Designing a minibinder against a bacterial aromatic amino acid beta-eliminating lyase/threonine aldolase domain protein

The binder covers a surface of the target built from a helical stretch near the start of the chain, neighboring loops and a few strand residues. Leucines, prolines and valines lie there among positively charged arginines and lysines. The binder, 94 residues long, meets this surface mainly with its second and third helices. All structures and outcomes here come from computation, and none has been measured in an experiment.

Target sequence: MLRKHGAEGLRNRLRRDLANAQWLKQQVDAEAHWERVAPVPLQTVCVRYHPPGMSTEQANQHMQNWVQRINESGKAYLTPAMLKQRWMVRVSIGSLLTEREDVTAVWELMKSEARR

Starting binder: NDDFDFDKELSKLATEMNEDLKSVFKIVISGKTSELKKLEAVYKLNEKLNKRQDKFMKRFSKDEKSSDEDEEKVMKLFEKIEKKFYKIVEIALQ

Computed backbone of the complex, before any changes:
């Protein structure tokens, strides 16, 4: 009937991944000039950085630049996407980003690179 | 000629995503289905919904005729789907 360690493992991963995704959503919502773009199902948070003083095109280019730096560094991979004329990135939770400290490290990296 | 009809494509996406949700909902409420199979169905549902969303968004992002109001309709659909998905997750975790 039940492979208890298999089902328990999946249940624990699902709860962890959901909690980490919700935590990141809350962090983004609390941070000035960041916004969540498009709610998505479990394990993905889509975000955009648009500080005051930038046009949409400037914010897009700025995002492309810092996202490229992160992806080329090998420290994380952020999946770029475009919605209409606005760039965004998707942060996937539960594959490479499994523990809260992993999610925190990526979020801090995103903020520090976006501010450059 | 652009073959992306927003109203038609959004309606199709909504139908497809809701059918995916309904199928997995039946699984997670079943007393005959193991917890492992329920949780596996939830993970597969998440993957399928993401793939549908990505496919639609690639086409939508290239559509020069769509408006800000069309964008809001997409966001509202995704929000409704997310709420239904979380309900299914809740049931599967019982």
């Amino acid at each position: 009937m039940l492979r208890k360690h298999g089902a328990e493992g999946l249940r624990n991963r699902l709860r962890r991944d959901l909690a980490n995704a919700q935590w990141l959503k809350q962090q983004v919502d609390a941070e000035a000039h960041w916004e969540r773009v498009a709610p998505v199902p479990l394990q993905t948070v889509c975000v955009r950085y648009h500080p005051p003083g930038m046009s949409t095109e400037q914010a897009n280019q700025h995002m492309q630049n810092w996202v490229q730096r992160i992806n080329e560094s090998g420290k994380a991979y952020l999946t770029p996407a475009m919605l209409k004329q606005r760039w965004m990135v998707r942060v996937s939770i539960g594959s490479l980003l499994t523990e809260r400290e992993d999610v925190t490290a990526v979020w801090e990296l995103m903020k520090s690179e976006a501010r450059r | 000629n652009d073959d992306f009809d927003f109203d038609k494509e959004l309606s199709k996406l909504a139908t497809e995503m809701n059918e995916d949700l309904k199928s997995v909902f039946k699984i997670v409420i079943s007393g005959k289905t193991s917890e492992l199979k329920k949780l596996e169905a939830v993970y597969k549902l998440n993957e399928k919904l993401n793939k549908r969303q990505d496919k639609f968004m690639k086409r939508f992002s290239k559509d020069e005729k769509s408006s800000d109001e069309d964008e809001e309709k997409v966001m509202k659909l995704f929000e409704k789907i997310e709420k239904k998905f979380y309900k299914i997750v809740e049931i599967a975790l019982q």

Each variant is compared with the parent sequence, meaning the best design so far. Substitutions are always in the binder.

What happens when Glu71, in helix 3, changes to His? Prediction: the substitution is harmless, with no real gain. Glutamate rests against the target's Leu83 and forms a salt bridge with its Arg86. Histidine gives up that bridge but touches both Leu83 and Lys84, perhaps an even trade. The parent sequence stays.

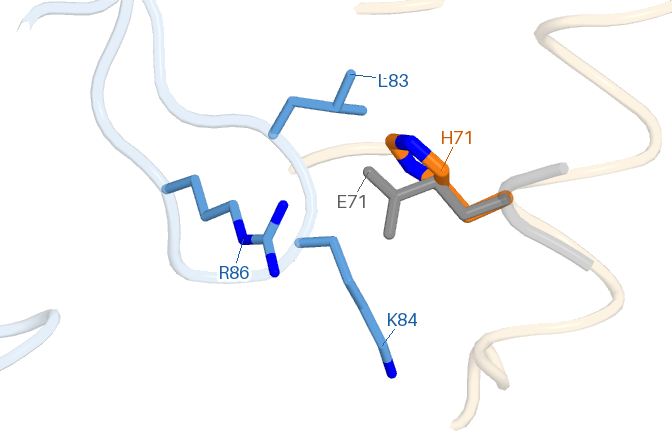
Glu71 to His near the target's Leu83, Lys84 and Arg86, with the old side chain gray, the new one orange and target residues blue. Only one of the repeated predictions is pictured each time, with dashes for its possible hydrogen bonds; only those that persist from model to model count as bonds in the text.

How does Asn46 to Ala, in helix 2, fare? Prediction: it is neutral and is not kept. Asparagine hydrogen bonds to the target's Gln43 and the backbone of Leu42, while alanine keeps only the packing against Leu42. Those bonds seem to add little, possibly because they just replace bonds to water.

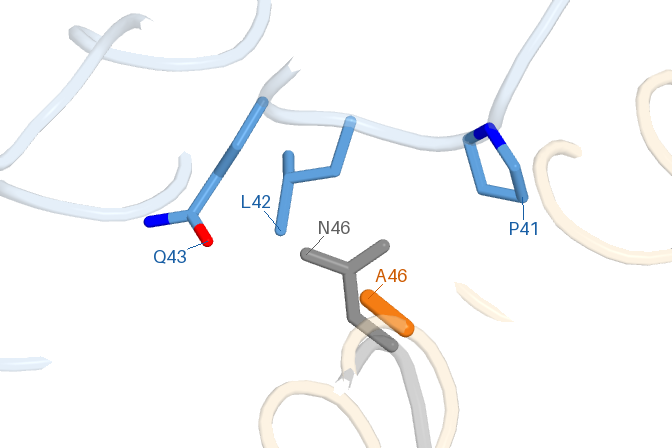
Asn46 to Ala beside the target's Pro41, Leu42 and Gln43.

What about Glu35 to Arg and Asn46 to Tyr in helix 2, with Glu82 to Arg in helix 3? Prediction: the set is unfavorable and is dropped. No reliable bound arrangement emerges, so the new contacts are unknown. In the parent sequence, Glu35 pairs with the target's Arg11 and Glu82 with its Lys25. Arginines would face like charges there, and tyrosine might crowd the target's Leu42, but these possible causes cannot be separated.

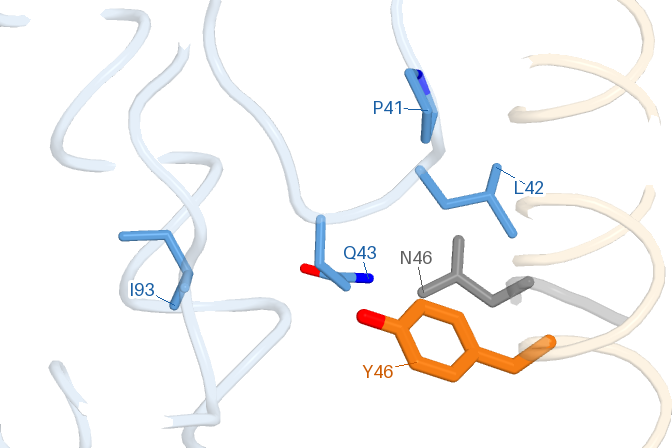
Asn46 to Tyr with the target's Pro41, Leu42, Gln43 and Ile93.

Does Met57 to Glu, in helix 2, make a difference? Prediction: it is harmless but brings no advance. Glutamate retains methionine's contact with the target's Leu83 and adds a salt bridge to Arg90. The binder's Asp54 already pairs with that arginine, which may limit the value of a second acid. The parent sequence is unchanged.

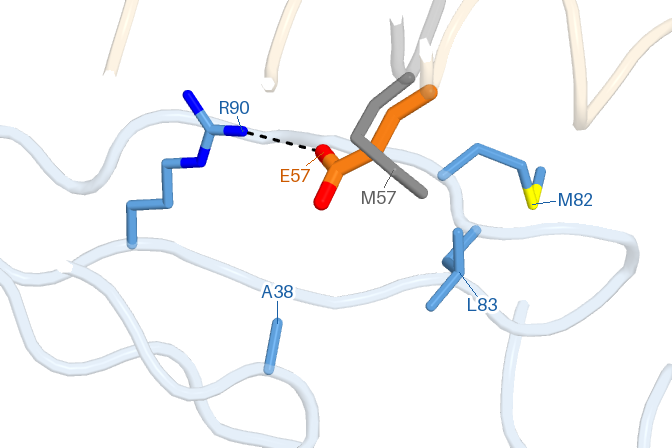
Met57 to Glu among the target's Ala38, Met82, Leu83 and Arg90.

What follows from Tyr43 to Glu and Asn50 to Tyr in helix 2, plus Phe85 to Met in helix 3? Prediction: the combination is neutral and is set aside. Position 43 exchanges packing and a backbone hydrogen bond at the target's Leu14 for salt bridges with Arg3 and Arg13. Tyr50 hydrogen bonds to the target's Arg90, where asparagine only grazed the surface, and Met85 covers Leu42 as phenylalanine did. Gains and losses may cancel.

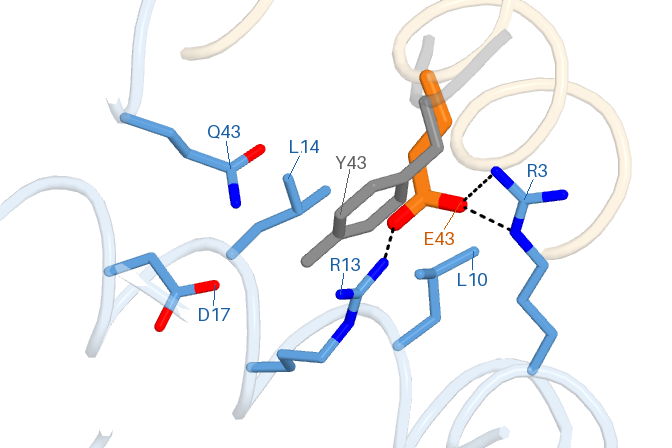
Tyr43 to Glu near the target's Arg3, Arg13, Leu14 and Asp17.

How does the design respond to Val89 to Ala, in helix 3? Prediction: the substitution is computed to be favorable, and this variant becomes the parent sequence. Valine packs against the target's Leu14, whereas alanine only brushes Leu14 and Leu18. The contacts do not explain the gain. Alanine suits a helix better than branched valine does, and its small size might ease the fit.

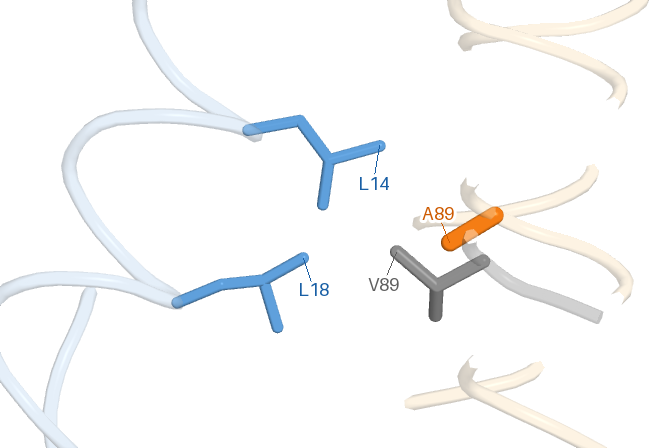
Val89 to Ala facing the target's Leu14 and Leu18.

What does Asp54 to Phe do in helix 2? Prediction: it is neutral, so aspartate stays. The salt bridge to the target's Arg90 disappears, and the ring makes only glancing contact with that residue. Evidently this design can spare the bridge, but the ring finds little to hold.

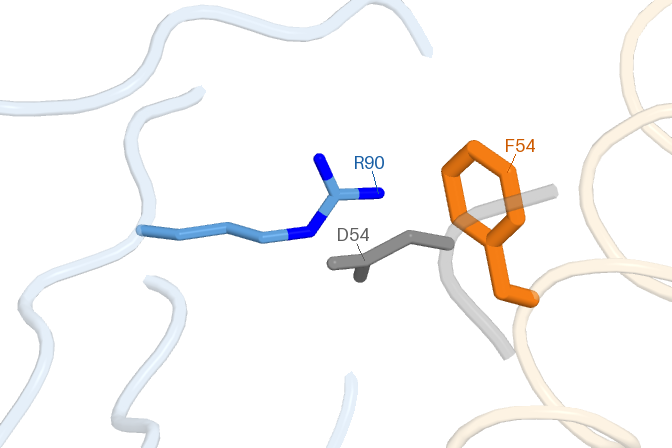
Asp54 to Phe beside the target's Arg90.

What if Leu10 to Phe, in helix 1, accompanies Met57 to Glu and Glu71 to His? Prediction: the three are harmless together, without improving on the parent sequence, and are not kept. Binder position 10 has no lasting contact with the target either way. Glu57 again adds a bridge to the target's Arg90, and His71 reaches Lys84 as well as Leu83.

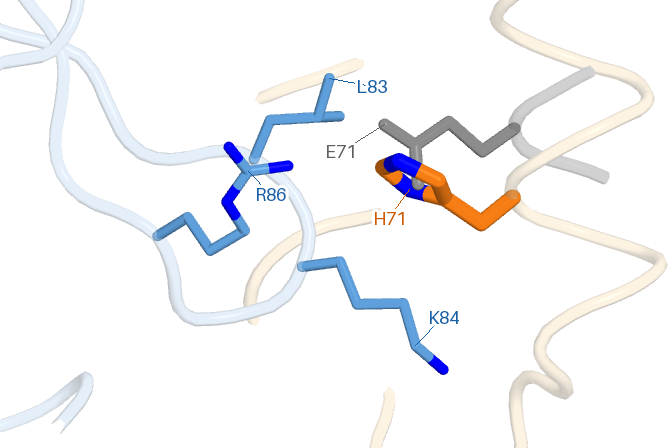
Glu71 to His alongside the target's Leu83, Lys84 and Arg86.

And if Asn46 to Ala accompanies Met57 to Glu and Glu71 to His? Prediction: this set is helpful, and all three pass into the parent sequence. Ala46 loses the hydrogen bond to the target's Gln43 but still meets Leu42. Glu57 bridges to the target's Arg90, while His71 lies only loosely against Leu83 and its surroundings. The binder's Tyr43 now also packs against the target's Leu42 and Gln43, perhaps using room that asparagine vacated. Each substitution was neutral alone in the starting binder, so none can take sole credit.

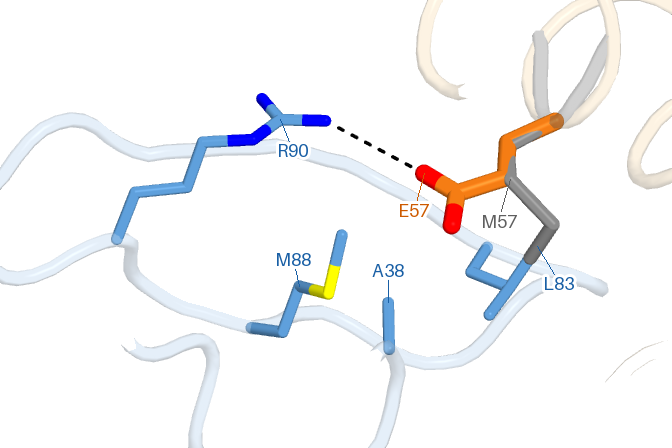
Met57 to Glu near the target's Ala38, Leu83, Met88 and Arg90, with the old binder laid onto the new pose.

Does Ser61 to Asn, in helix 2, matter? Prediction: it makes no real difference and is not adopted. Serine skims the target from Met82 to Gln85. The longer asparagine hydrogen bonds to the backbone of Met82 and Lys84 and leans on Leu83. Here extra contacts do not translate into a better design.

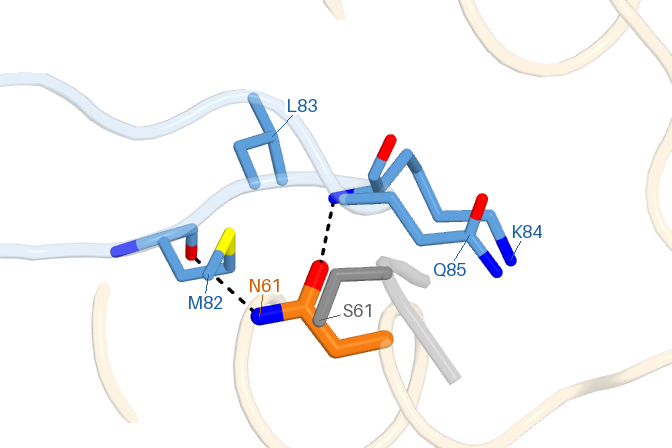
Ser61 to Asn along the target's Met82, Leu83, Lys84 and Gln85.

What comes of Leu10 to Phe with two charge reversals in helix 2, Glu40 to Lys and Lys51 to Glu? Prediction: the variant is neutral, and the parent sequence stands. Binder positions 10 and 51 have no consistent target contact before or after. Lys40 packs against the target's Leu10, which glutamate hardly reached. Lying at or beyond the rim of the interface probably makes these positions tolerant.

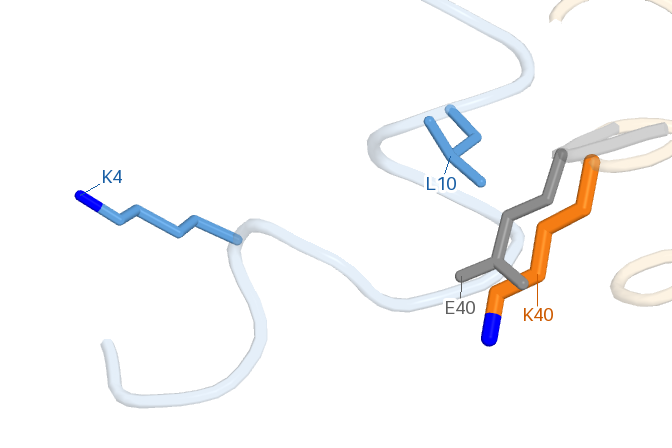
Glu40 to Lys near the target's Lys4 and Leu10.

How does Phe60 to Gln, in helix 2, turn out? Prediction: harmless, though not an improvement, so it is left behind. Glutamine preserves the ring's packing against the target's Leu83 and Lys84 and adds hydrogen bonds to the backbone of Met82 and Lys84. The binder's Phe6 and Phe56 also come into contact with this patch, which apparently needs no ring at position 60.

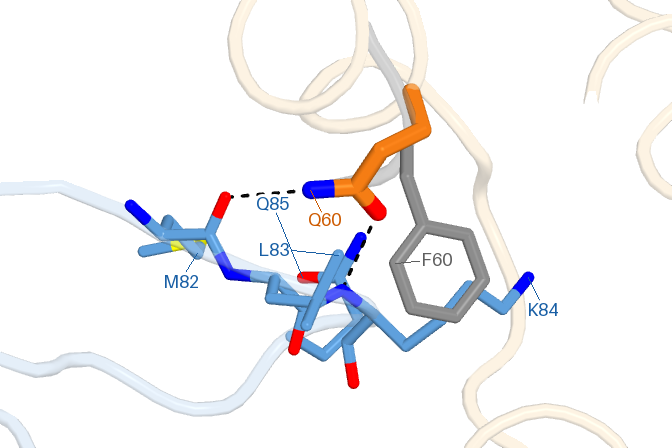
Phe60 to Gln beside the target's Met82, Leu83 and Lys84, with the old binder laid onto the new pose.

What is the effect of Val42 to Leu and Tyr43 to His in helix 2, with Ser66 to Ala in the following loop? Prediction: the set is strongly harmful and is discarded. Tyr43 packs against the target's Leu10, Leu14, Leu42 and Gln43 and hydrogen bonds to Asp17 and the Leu14 backbone. Histidine keeps only the Leu14 packing. The binder's new Leu42 scarcely meets the target's Leu14, against which valine sat, and Ala66 loses Lys84. The shrunken network at position 43 is a plausible cause, but it is not tested alone.

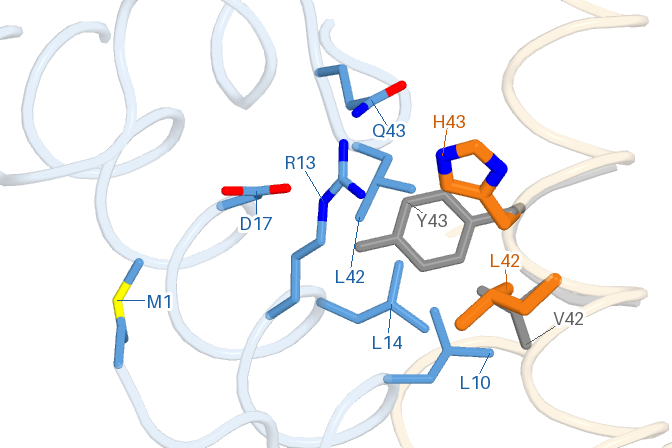
Tyr43 to His and Val42 to Leu near the target's Leu10, Leu14, Asp17 and Leu42.

What about Glu40 to Trp and Tyr43 to Ile in helix 2, with Tyr86 to Ser in helix 3? Prediction: the combination is computed to be unfavorable and is not kept. Trp40 gains packing on the target's Leu10, but Ile43 only grazes that leucine and loses tyrosine's other contacts. Tyr86 lay against the target's Leu18, Gln22 and Pro41 and hydrogen bonded to the latter two, whereas serine makes no stable contact. Removing two well connected tyrosines probably outweighs what tryptophan adds.

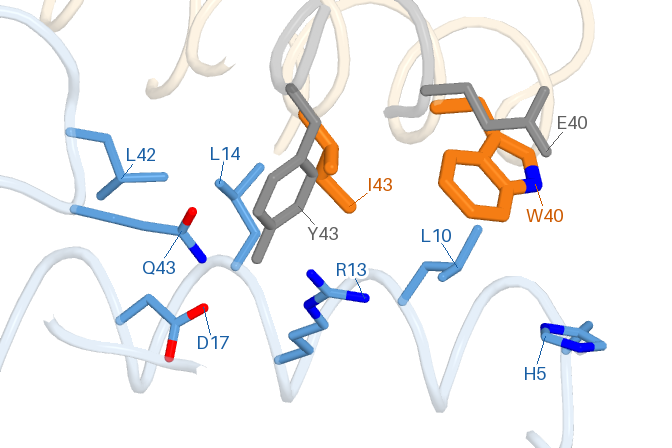
Tyr43 to Ile and Glu40 to Trp near the target's Leu10, Leu14, Asp17 and Leu42.

What does Asp54 to Phe do in the current parent sequence? Prediction: the substitution is strongly favorable and is carried forward. Aspartate's salt bridge gives way to a ring packed against the target's Val40 and Arg90. The binder's Asn50 gains a hydrogen bond to the target's Pro41 backbone, and Tyr86 switches from Gln22 to Lys25. This same substitution was neutral before Ala46, Glu57 and His71 arrived. A likely reading is that Glu57 now satisfies the arginine's charge, freeing position 54 to cover nonpolar surface.

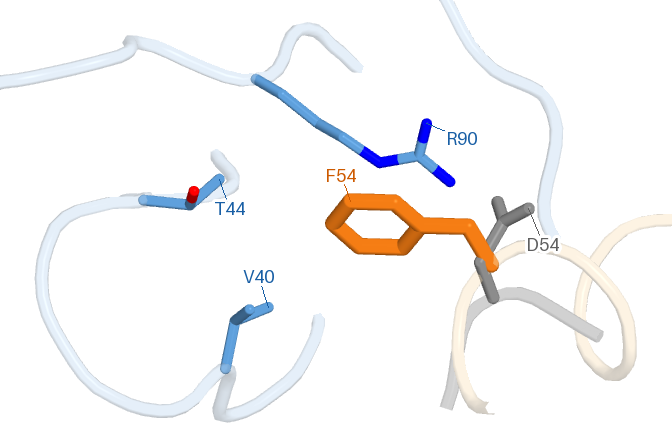
Asp54 to Phe by the target's Val40, Thr44 and Arg90.

How does Leu39 to Ala, in helix 2, fare? Prediction: it is harmless, with no benefit, and leucine stays. Leucine spans the target's Ala7, Leu10 and Arg11, while alanine reaches only Leu10. The binder's Glu35 and Leu36 pick up packing on the target's Arg11 and Leu10 respectively, which may compensate.

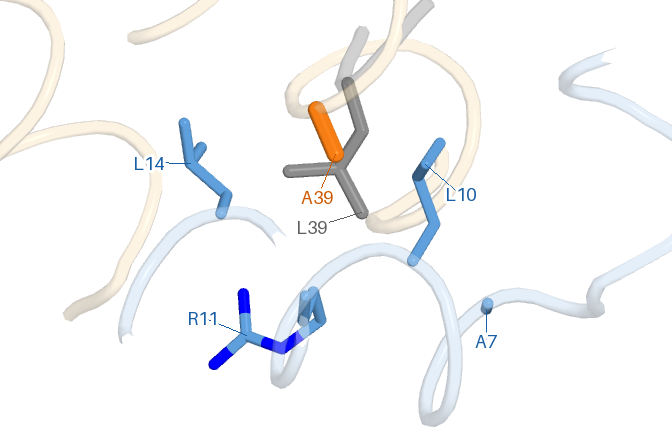
Leu39 to Ala facing the target's Ala7, Leu10, Arg11 and Leu14.

The best design overall carries Asn46 to Ala, Asp54 to Phe, Met57 to Glu, Glu71 to His and Val89 to Ala. It is predicted to be far better than the starting binder, with a confidently modelled interface.

Final binder: NDDFDFDKELSKLATEMNEDLKSVFKIVISGKTSELKKLEAVYKLAEKLNKRQFKFEKRFSKDEKSSDEDHEKVMKLFEKIEKKFYKIAEIALQ

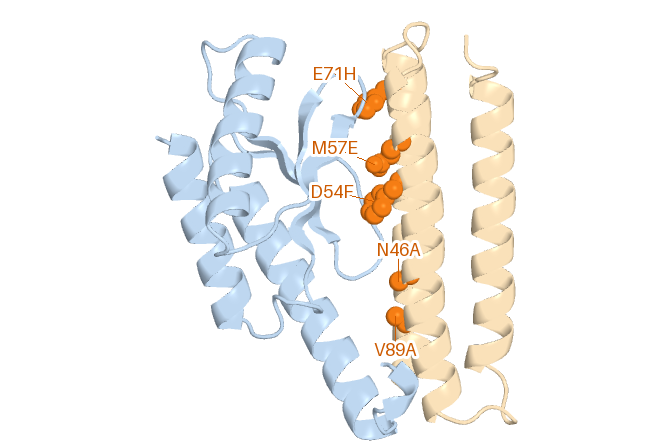
The whole final complex, with the target pale blue, the binder pale orange and side chains that differ from the start as orange spheres.

Against this target, the predictions favor a ring at binder position 54, covering the target's Val40 and Arg90, together with an acid at 57 to pair with that arginine. They favor small side chains at 89 and, in combination with Glu57 and His71, at 46. Tyrosines at binder positions 43 and 86 supply packing and hydrogen bonds around the target's Leu14 and Leu18, although glutamate at 43 was tolerated in one earlier combination. The binder's Val42, Phe85 and Leu93 add nonpolar cover, and its Glu35 and Glu82 complement the target's Arg11 and Lys25.

The predictions argue against reversing those two charges while enlarging position 46, and against changes that strip contacts from Tyr43 and Tyr86, though all of these were tested only in groups. Binder positions 39, 60 and 61 each accept another side chain, and extra hydrogen bonds to the target's Met82 and Lys84 backbone bring no predicted gain by themselves.